Notebook: a nanobody on a helical face of a SAM-dependent methyltransferase

The surface covered by the binder was mostly one helix of the target, rich in glutamate with lysines set among them, together with the loop leading into that helix and a short strand beside it. The target was a SAM-dependent methyltransferase from Peptoniphilaceae, possibly a single domain of it; such enzymes transfer methyl groups from S-adenosylmethionine. The binder was a nanobody, which reads its target largely through three loops, CDR1 to CDR3. All structures here were modelled, and each effect was inferred by comparing predicted interfaces; nothing was measured.

Target sequence: MDYQIYFIPTPIGNLEDMTIRAINTLKKVDIIACEDTRESKKLLDYYEINKPLTSYHKFNETSKSIEIIENVKEGKTYGVITDQGMPGISDPGHILIKQCIEENVSYTILPT

Starting binder sequence: EVQLVESGGGLVQAGGSLRLSCVASGIKGSLKNMAWYRQPPGNERDWVATITRYGTYYADSVKGRFTVSRDNAKNTLYLQMNSLEPEDTATYYCWDVSREIWGQGTLVTVSS

This is the structural model for those sequences.
């Protein structure tokens, strides 16, 4: 894996929009963070992706970002599923991306 | 079956101090990543502090005044709050980051 954190934009409820690259990346990461683990599990099961899920949303993003950064420094890799949004205004990644920069954690945002 | 119960809230004069406790019950093992959040009246829940095995982290508004700590033998999380201000008035919630469990909250009121 070339990066410690992969941000994976995906539209909620549209299974046809997930790219082959996104699916393959999610199959390789250690842990998947998503806003609604129940809803994301349906999508992931459809693509036969069996990975631990953790929630990451507005109400826990600060404390969860700290946990994610610590885990990637220990050698874990994360896929972070985000809603499609405007470039540079993505809410789910804002605090986590800031922490990546401050802590020198490598990340990328996969194309949609 | 895991429960978090906060205590130690109350009415305190500006400039005063309080110590909040959060006792975890029904846990097999020790506390992991833990956090304090607070909800001021009429506002959303805000992050206050996080403790992990690697360190402690604080919101800018409480740095130097609040200290998070824990006693793993007692499965108890603490928040020492010093130099309290009226803006610290809120319901304080314990949050188990890893297990994703909220406590019921304890009210802190700071009077002028």
């Amino acid at each position: 894996m070339d990066y410690q954190i992969y941000f994976i934009p995906t539209p909620i409820g549209n299974l046809e929009d997930m790219t082959i690259r996104a699916i393959n990346t999610l199959k390789k990461v250690d842990i998947i963070a998503c806003e609604d683990t129940r809803e994301s599990k349906k999508l992931l099961d459809y693509y036969e992706i069996n990975k631990p899920l953790t929630s990451y949303h507005k109400f826990n993003e600060t404390s969860k970002s700290i946990e994610i950064i610590e885990n990637v420094k220990e050698g874990k890799t994360y896929g972070v599923i985000t809603d499609q949004g405007m470039p540079g205004i993505s809410d789910p990644g804002h605090i986590l991306i800031k922490q990546c920069i401050e802590e020198n954690v490598s990340y990328t945002i996969l194309p949609t | 079956e895991v429960q978090l119960v906060e205590s130690g809230g109350g009415l305190v004069q500006a400039g005063g101090s309080l110590r909040l406790s959060c006792v975890a019950s029904g846990i097999k093992g020790s506390l992991k990543n833990m956090a304090w959040y607070r909800q001021p009246p009429g506002n959303e829940r805000d992050w206050v502090a996080t403790i992990t095995r690697y360190g402690t982290y604080y919101a800018d508004s409480v740095k130097g005044r609040f200290t998070v700590s824990r006693d793993n033998a007692k499965n108890t999380l603490y928040l020492q709050m010093n130099s309290l201000e009226p803006e610290d008035t809120a319901t304080y919630y314990c949050w188990d980051v890893s297990r994703e469990i909220w406590g019921q909250g304890t009210l802190v009121t700071v009077s002028s």

Residues were numbered sequentially along each chain, not by an antibody scheme. In the starting model, the binder's Glu44 and Arg53 formed salt bridges with the target's Lys58 and Glu74. The binder's Glu100, in CDR3, reached the strand at target Thr54 and Ser55 and also paired with target Lys64. Each variant below was built on the best sequence found up to that point, called the parent sequence.

1. Variant with serine in place of Asn33 on the binder; predicted affinity decreased relative to the parent sequence. Asn33 sat in CDR1 and hydrogen-bonded to the target's Glu67. The model gave no reliable placement for Ser33, so the fate of that bond was unclear. Serine is shorter than asparagine and lacks its amide, which may have left Glu67 less well answered. Asn33 was kept.

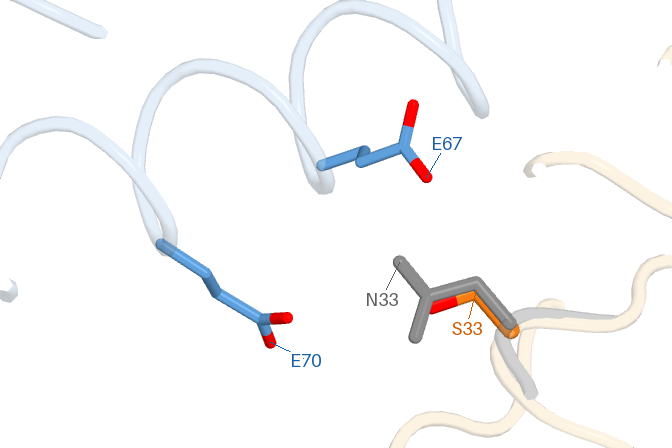
Serine in place of the binder's Asn33, near target Glu67 and Glu70; the old side chain is gray, the new one orange and the target's residues blue. Dashes in these pictures mark polar contacts in a single prediction; some don't hold up in repeat predictions, and the text doesn't count them.

2. In the presence of valine in place of Thr50 and threonine in place of Ser98, binding to the target appeared enhanced in the prediction. Thr50, in CDR2, had packed on target Ile66; Val50 packed on both Ile66 and Ser63. In CDR3, Thr98 kept the hydrogen bond to Glu67 that Ser98 had made. The binder's Glu44 also gained packing on target Phe59. Valine's greater hydrophobicity probably suited Ile66, but the two changes came together and their shares could not be separated. Both entered the parent sequence.

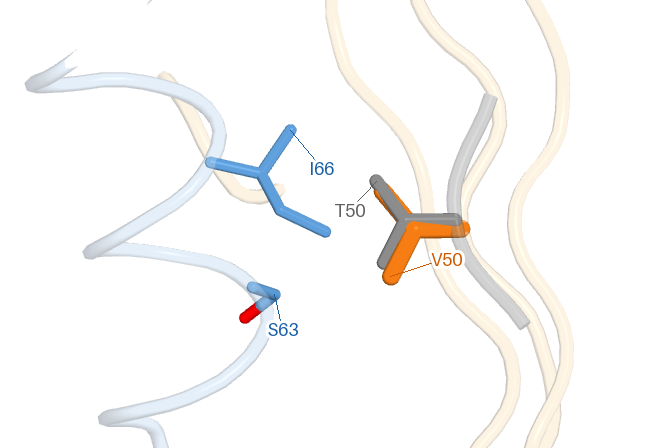
Valine in place of the binder's Thr50, near target Ser63 and Ile66.

3. Predicted affinity annotation (glutamate in place of Thr98): a large decline from the parent sequence. Thr98 had offered the target's Glu67 a hydrogen bond from a small, neutral side chain. Glu98 instead brought a second negative charge close to Glu67, and repulsion between the two is the likely reason for the loss. Thr98 stayed.

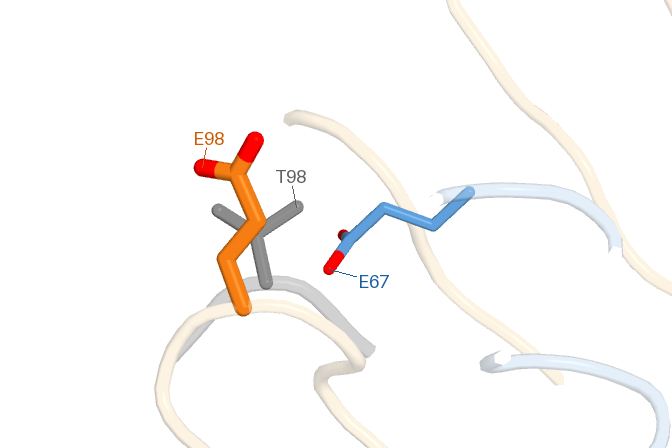
Glutamate in place of the binder's Thr98, near target Glu67.

4. In our computational screen, the combination of histidine in place of Tyr54, arginine in place of Gly55 and phenylalanine in place of Tyr57 was predicted to strengthen binding. All three positions lay in CDR2. His54 kept the hydrogen bond to target Glu74 but lost Tyr54's packing on Glu70. Arg55, where glycine had made no steady contact, formed a salt bridge with target Glu103, though it also sat near the like-charged Lys73. Phe57 kept the packing on Ile66 and gave up a hydrogen bond to Glu70. Glu44 no longer packed on Phe59. With gains and losses mixed, the contacts did not show which change helped. All three were carried forward.

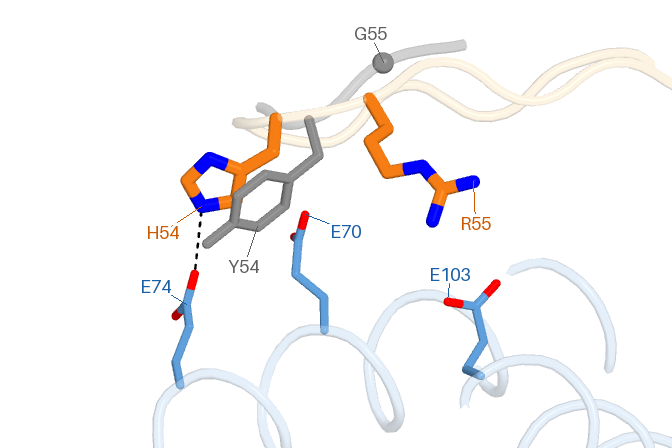
Histidine in place of the binder's Tyr54 and arginine in place of Gly55, near target Glu70, Glu74 and Glu103.

5. Once asparagine replaced Val97 and histidine replaced Thr98, the binder became, by prediction, a much weaker binder. Val97, in CDR3, had packed on target Ser63, Lys64 and Glu67, and its backbone had hydrogen-bonded to Lys64. Thr98 had held its bond to Glu67. Neither new residue could be placed with confidence. Swapping a hydrophobic side chain for a polar one may have cost packing at position 97, but the pair was tested together, so the blame could not be assigned. Neither change was kept.

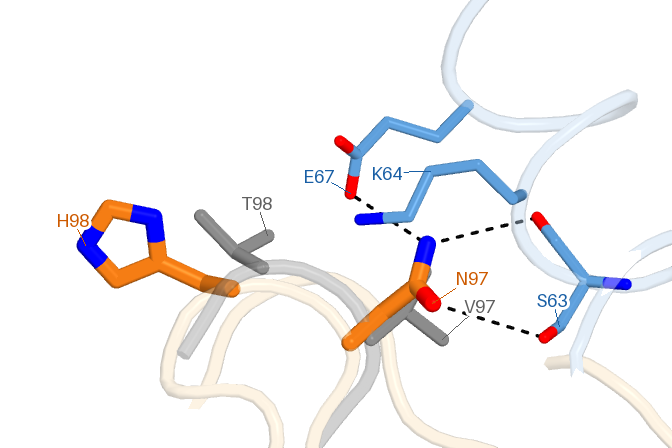
Asparagine in place of the binder's Val97 and histidine in place of Thr98, near target Ser63, Lys64 and Glu67.

6. Variant with tyrosine in place of Trp95 on the binder; predicted affinity increased relative to the parent sequence. Trp95, in CDR3, had packed on target Asn60 and hydrogen-bonded to Ser63. Tyr95 gave up the bond to Ser63 but both packed on and hydrogen-bonded to Asn60, while the binder's Glu100 gained packing on Lys64. Tyrosine, a smaller aromatic with a hydroxyl, seemed the better match for the polar Asn60. Tyr95 joined the parent sequence.

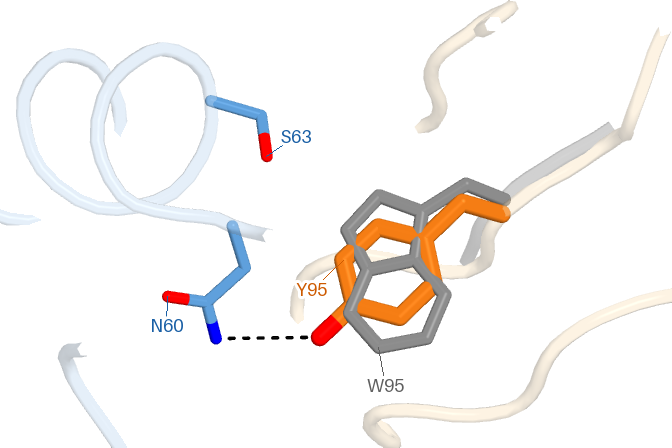
Tyrosine in place of the binder's Trp95, near target Asn60 and Ser63.

7. In the presence of lysine in place of Arg55, binding to the target appeared essentially unaffected in the prediction. Arg55, in CDR2, had bridged to target Glu103 while lying near Lys73. Lys55 lost that salt bridge and made only marginal contact with Glu70. The bridge may have contributed little on balance, perhaps because the nearby lysine offset it. With no gain to show, the change was not adopted and Arg55 remained.

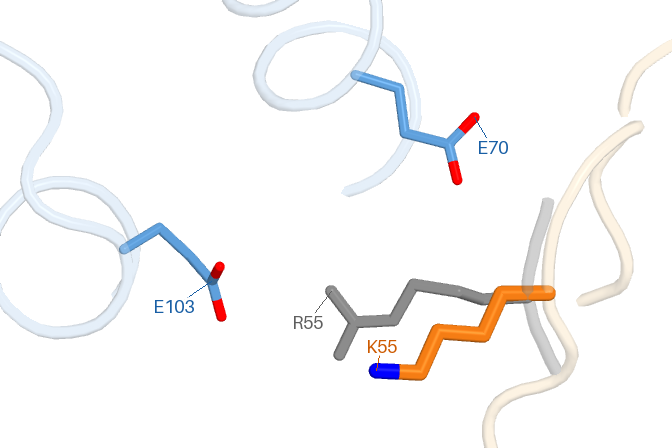
Lysine in place of the binder's Arg55, near target Glu70 and Glu103.

8. Predicted affinity annotation (arginine in place of Thr98): a decline from the parent sequence. Opposite charge might have been expected to suit target Glu67, yet at this CDR3 position only the backbone of Arg98 hydrogen-bonded to it. Around it, Asn33 gained a hydrogen bond to Glu70 but lost its packing on Glu67, and His54 lost its bond to Glu74. The long side chain may have disturbed these neighbors. Thr98 was retained.

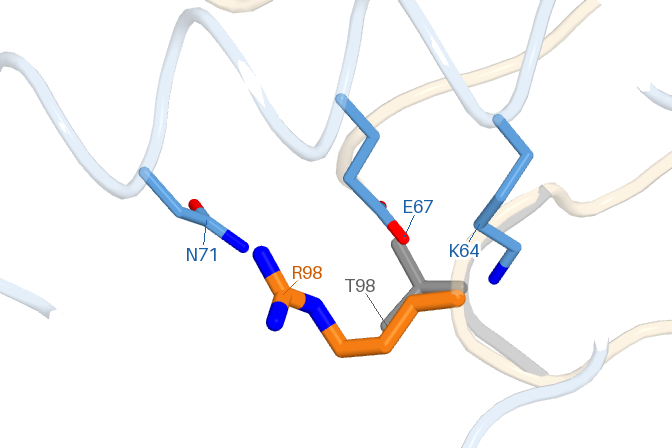
Arginine in place of the binder's Thr98, near target Lys64, Glu67 and Asn71.

9. In our computational screen, the combination of lysine in place of Thr52, asparagine in place of Arg55 and glutamine in place of Val97 was predicted to weaken binding severely. Thr52, in CDR2, had packed on and hydrogen-bonded to target Glu70; Arg55 had bridged to Glu103; Val97 had packed on Ser63, Lys64 and Glu67. None of the replacements was placed reliably. Glutamine, like the asparagine tried earlier, is polar where valine is hydrophobic, a plausible part of the loss, but three changes at once left the cause open. None was kept.

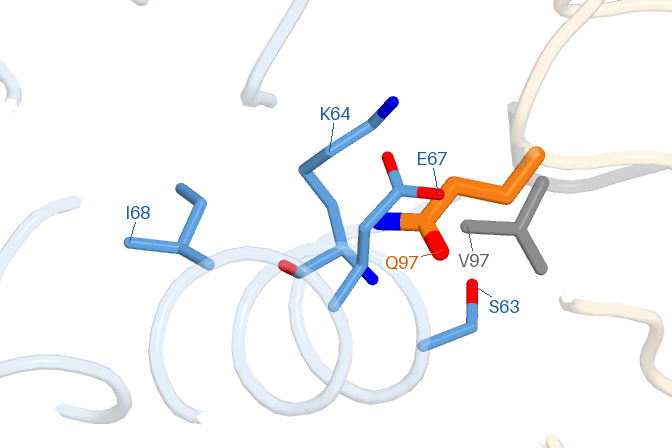
Glutamine in place of the binder's Val97, laid onto the earlier design's pose, near target Ser63, Lys64, Glu67 and Ile68.

10. Once glycine replaced Arg55, the binder became, by prediction, neither a tighter nor a weaker binder to any clear degree. Gly55 made no steady contact, so the salt bridge to target Glu103 was gone, along with the crowding near Lys73. The framework residue Tyr37 gained a hydrogen bond to the backbone of Asn60, which may have compensated in part. As with lysine, removing arginine cost little. The parent sequence still carried Arg55.

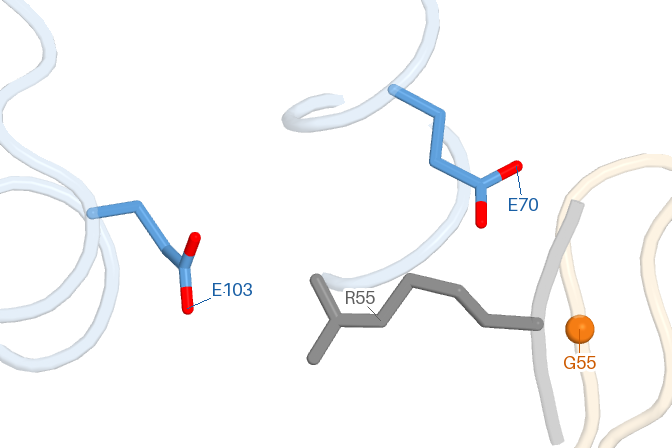
Glycine in place of the binder's Arg55, near target Glu70 and Glu103.

11. Variant with lysine in place of Asn33 on the binder; predicted affinity decreased relative to the parent sequence. Asn33 had hydrogen-bonded to and packed on target Glu67. Lys33 packed on Glu67 and Glu70 and formed a new salt bridge with Glu70. Elsewhere, however, Arg53 lost its salt bridge with Glu74 and His54 its hydrogen bond to the same residue. The new charge pair apparently did not repay those losses. Asn33 stayed in place.

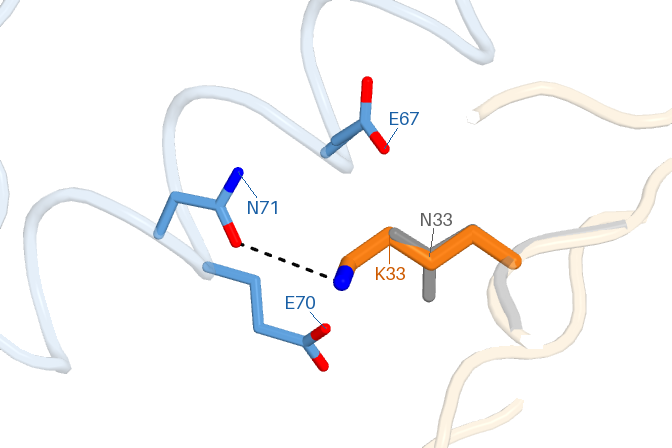
Lysine in place of the binder's Asn33, near target Glu67, Glu70 and Asn71.

12. In the presence of threonine in place of Asn33 and tryptophan in place of Tyr95, binding to the target appeared diminished in the prediction. Thr33 still packed on target Glu67 but lost the hydrogen bond. Trp95 made only glancing contact with Asn60 and Ser63, where Tyr95 had bonded and packed. Glu44 also lost its salt bridge with Lys58, and Glu100 its packing on Lys64. Both positions lost polar contact, a likely reason for the decline, though their shares were not separable. Neither change was kept.

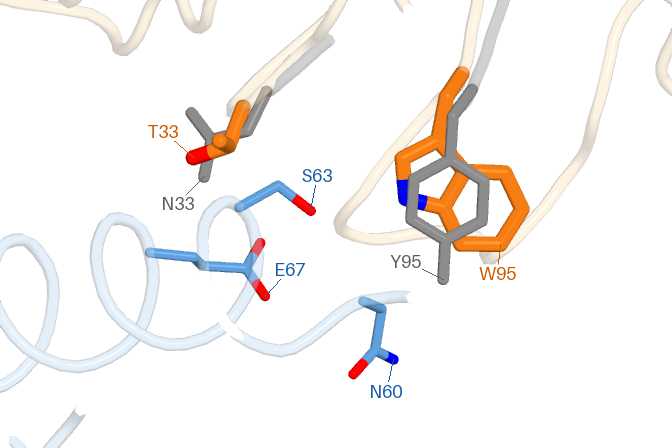
Threonine in place of the binder's Asn33 and tryptophan in place of Tyr95, near target Asn60, Ser63 and Glu67.

13. Predicted affinity annotation (proline in place of Tyr95): a large decline from the parent sequence. Tyr95 had both packed on and hydrogen-bonded to target Asn60. Pro95 could not be placed with confidence. Proline has neither an aromatic ring nor a hydroxyl, so it could offer nothing equivalent to Asn60. Tyr95 was retained.

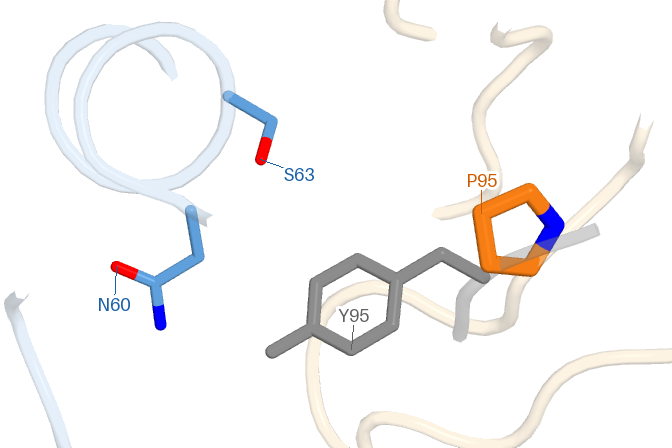
Proline in place of the binder's Tyr95, near target Asn60 and Ser63.

14. In our computational screen, the combination of glutamate in place of Asn33, lysine in place of Thr52 and lysine in place of Thr98 was predicted to weaken binding severely. The three original residues had contacted target Glu67 and Glu70 through neutral side chains. No replacement had a dependable position in the model. Glu33 would have added negative charge to an already acidic patch, which probably hurt, but the separate effects of the lysines remained unknown. All three changes were dropped.

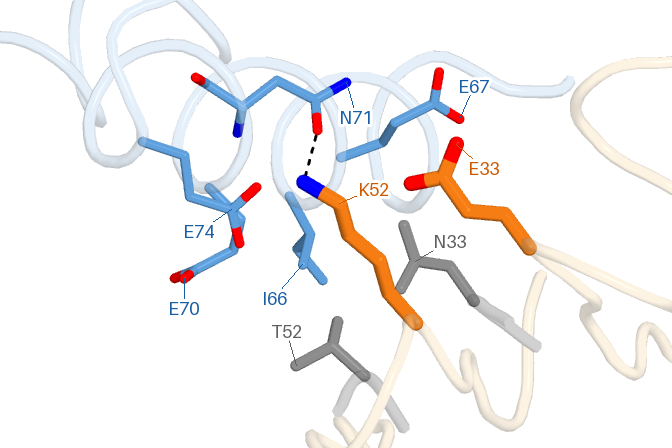
Lysine in place of the binder's Thr52 and glutamate in place of Asn33, near target Ile66, Glu67, Glu70, Asn71 and Glu74.

15. Once lysine replaced Glu100, the binder became, by prediction, a much weaker binder. Glu100, in CDR3, had hydrogen-bonded to target Thr54 and Ser55, including the backbone of Ser55, and had formed a salt bridge with Lys64. Lys100 had no trustworthy placement. The change reversed the charge facing Lys64, so an attraction was probably replaced by repulsion. Glu100 was kept.

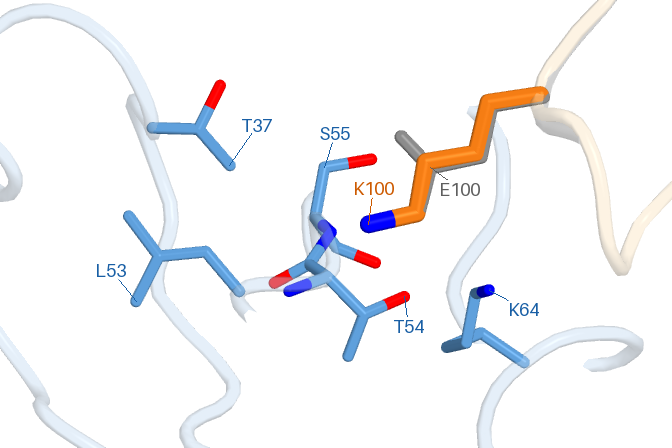
Lysine in place of the binder's Glu100, laid onto the earlier design's pose, near target Thr37, Leu53, Thr54, Ser55 and Lys64.

16. Variant with tyrosine in place of His54 on the binder; predicted affinity matched, or nearly matched, that of the parent sequence. His54, in CDR2, had packed on target Glu70 and hydrogen-bonded to Glu74. Tyr54 did both and also packed on Glu74, while Tyr37 gained a hydrogen bond to the backbone of Asn60. Both side chains are aromatic and can hydrogen-bond, which may explain why they were interchangeable. His54 remained.

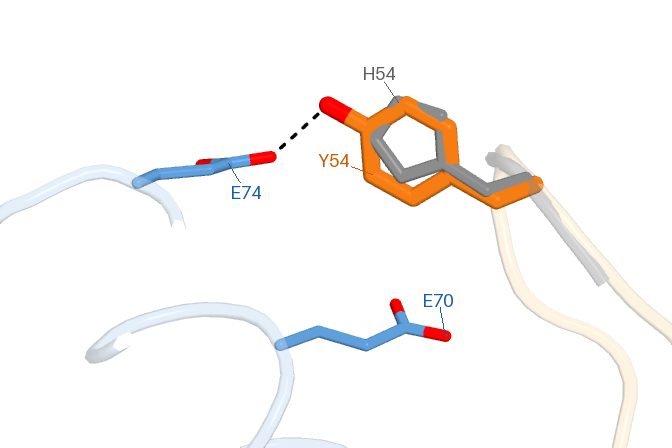
Tyrosine in place of the binder's His54, near target Glu70 and Glu74.

The best design overall was therefore the parent sequence as it stood after tyrosine replaced Trp95. It differed from the start by Val50, His54, Arg55, Phe57, Tyr95 and Thr98, and its predicted binding was far better than the starting design's.

Final binder sequence: EVQLVESGGGLVQAGGSLRLSCVASGIKGSLKNMAWYRQPPGNERDWVAVITRHRTFYADSVKGRFTVSRDNAKNTLYLQMNSLEPEDTATYYCYDVTREIWGQGTLVTVSS

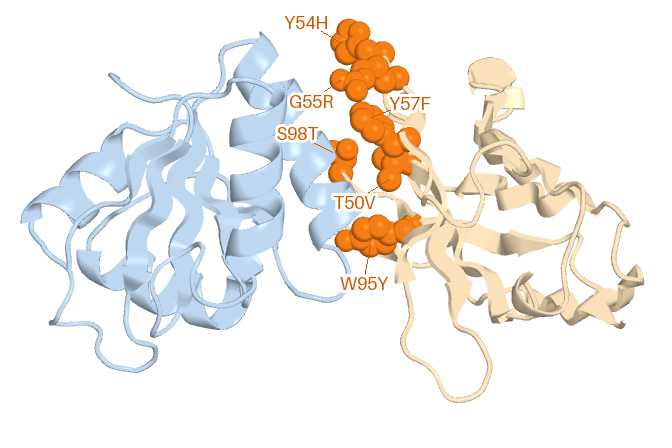
The whole final complex, with the target pale blue, the binder pale orange and the side chains that differ from the start shown as orange spheres.

What this target wanted from a binder, as far as the predictions went, was neutral hydrogen-bonding side chains against its acidic helix, with charge only in chosen places. At position 33 they favored asparagine, facing Glu67: serine and lysine each did worse alone, and threonine and glutamate did worse in combinations. At position 98 they favored a small hydroxyl residue. Glutamate there was strongly disfavored, and arginine was no remedy despite its opposite charge. Thr52 was best left alone, although lysine there was tried only alongside other changes.

Near the loop, the predictions favored tyrosine at position 95, for Asn60; tryptophan was weaker and proline much weaker. Position 100 called for an acid, to meet Lys64 and the strand at Thr54 and Ser55. Hydrophobic side chains looked suitable at 97, 50 and 57, around Ser63 and Ile66, but none of these was tested alone. Positions 54 and 55 were forgiving: histidine and tyrosine were about equal at 54, as were arginine, lysine and glycine at 55. Phe57 may therefore have carried much of the gain from the three CDR2 changes, though that remains an inference. Above all, the predictions advised against placing negative charge beside Glu67 or positive charge beside Lys64, and against assuming that a new salt bridge would repay the contacts it displaced.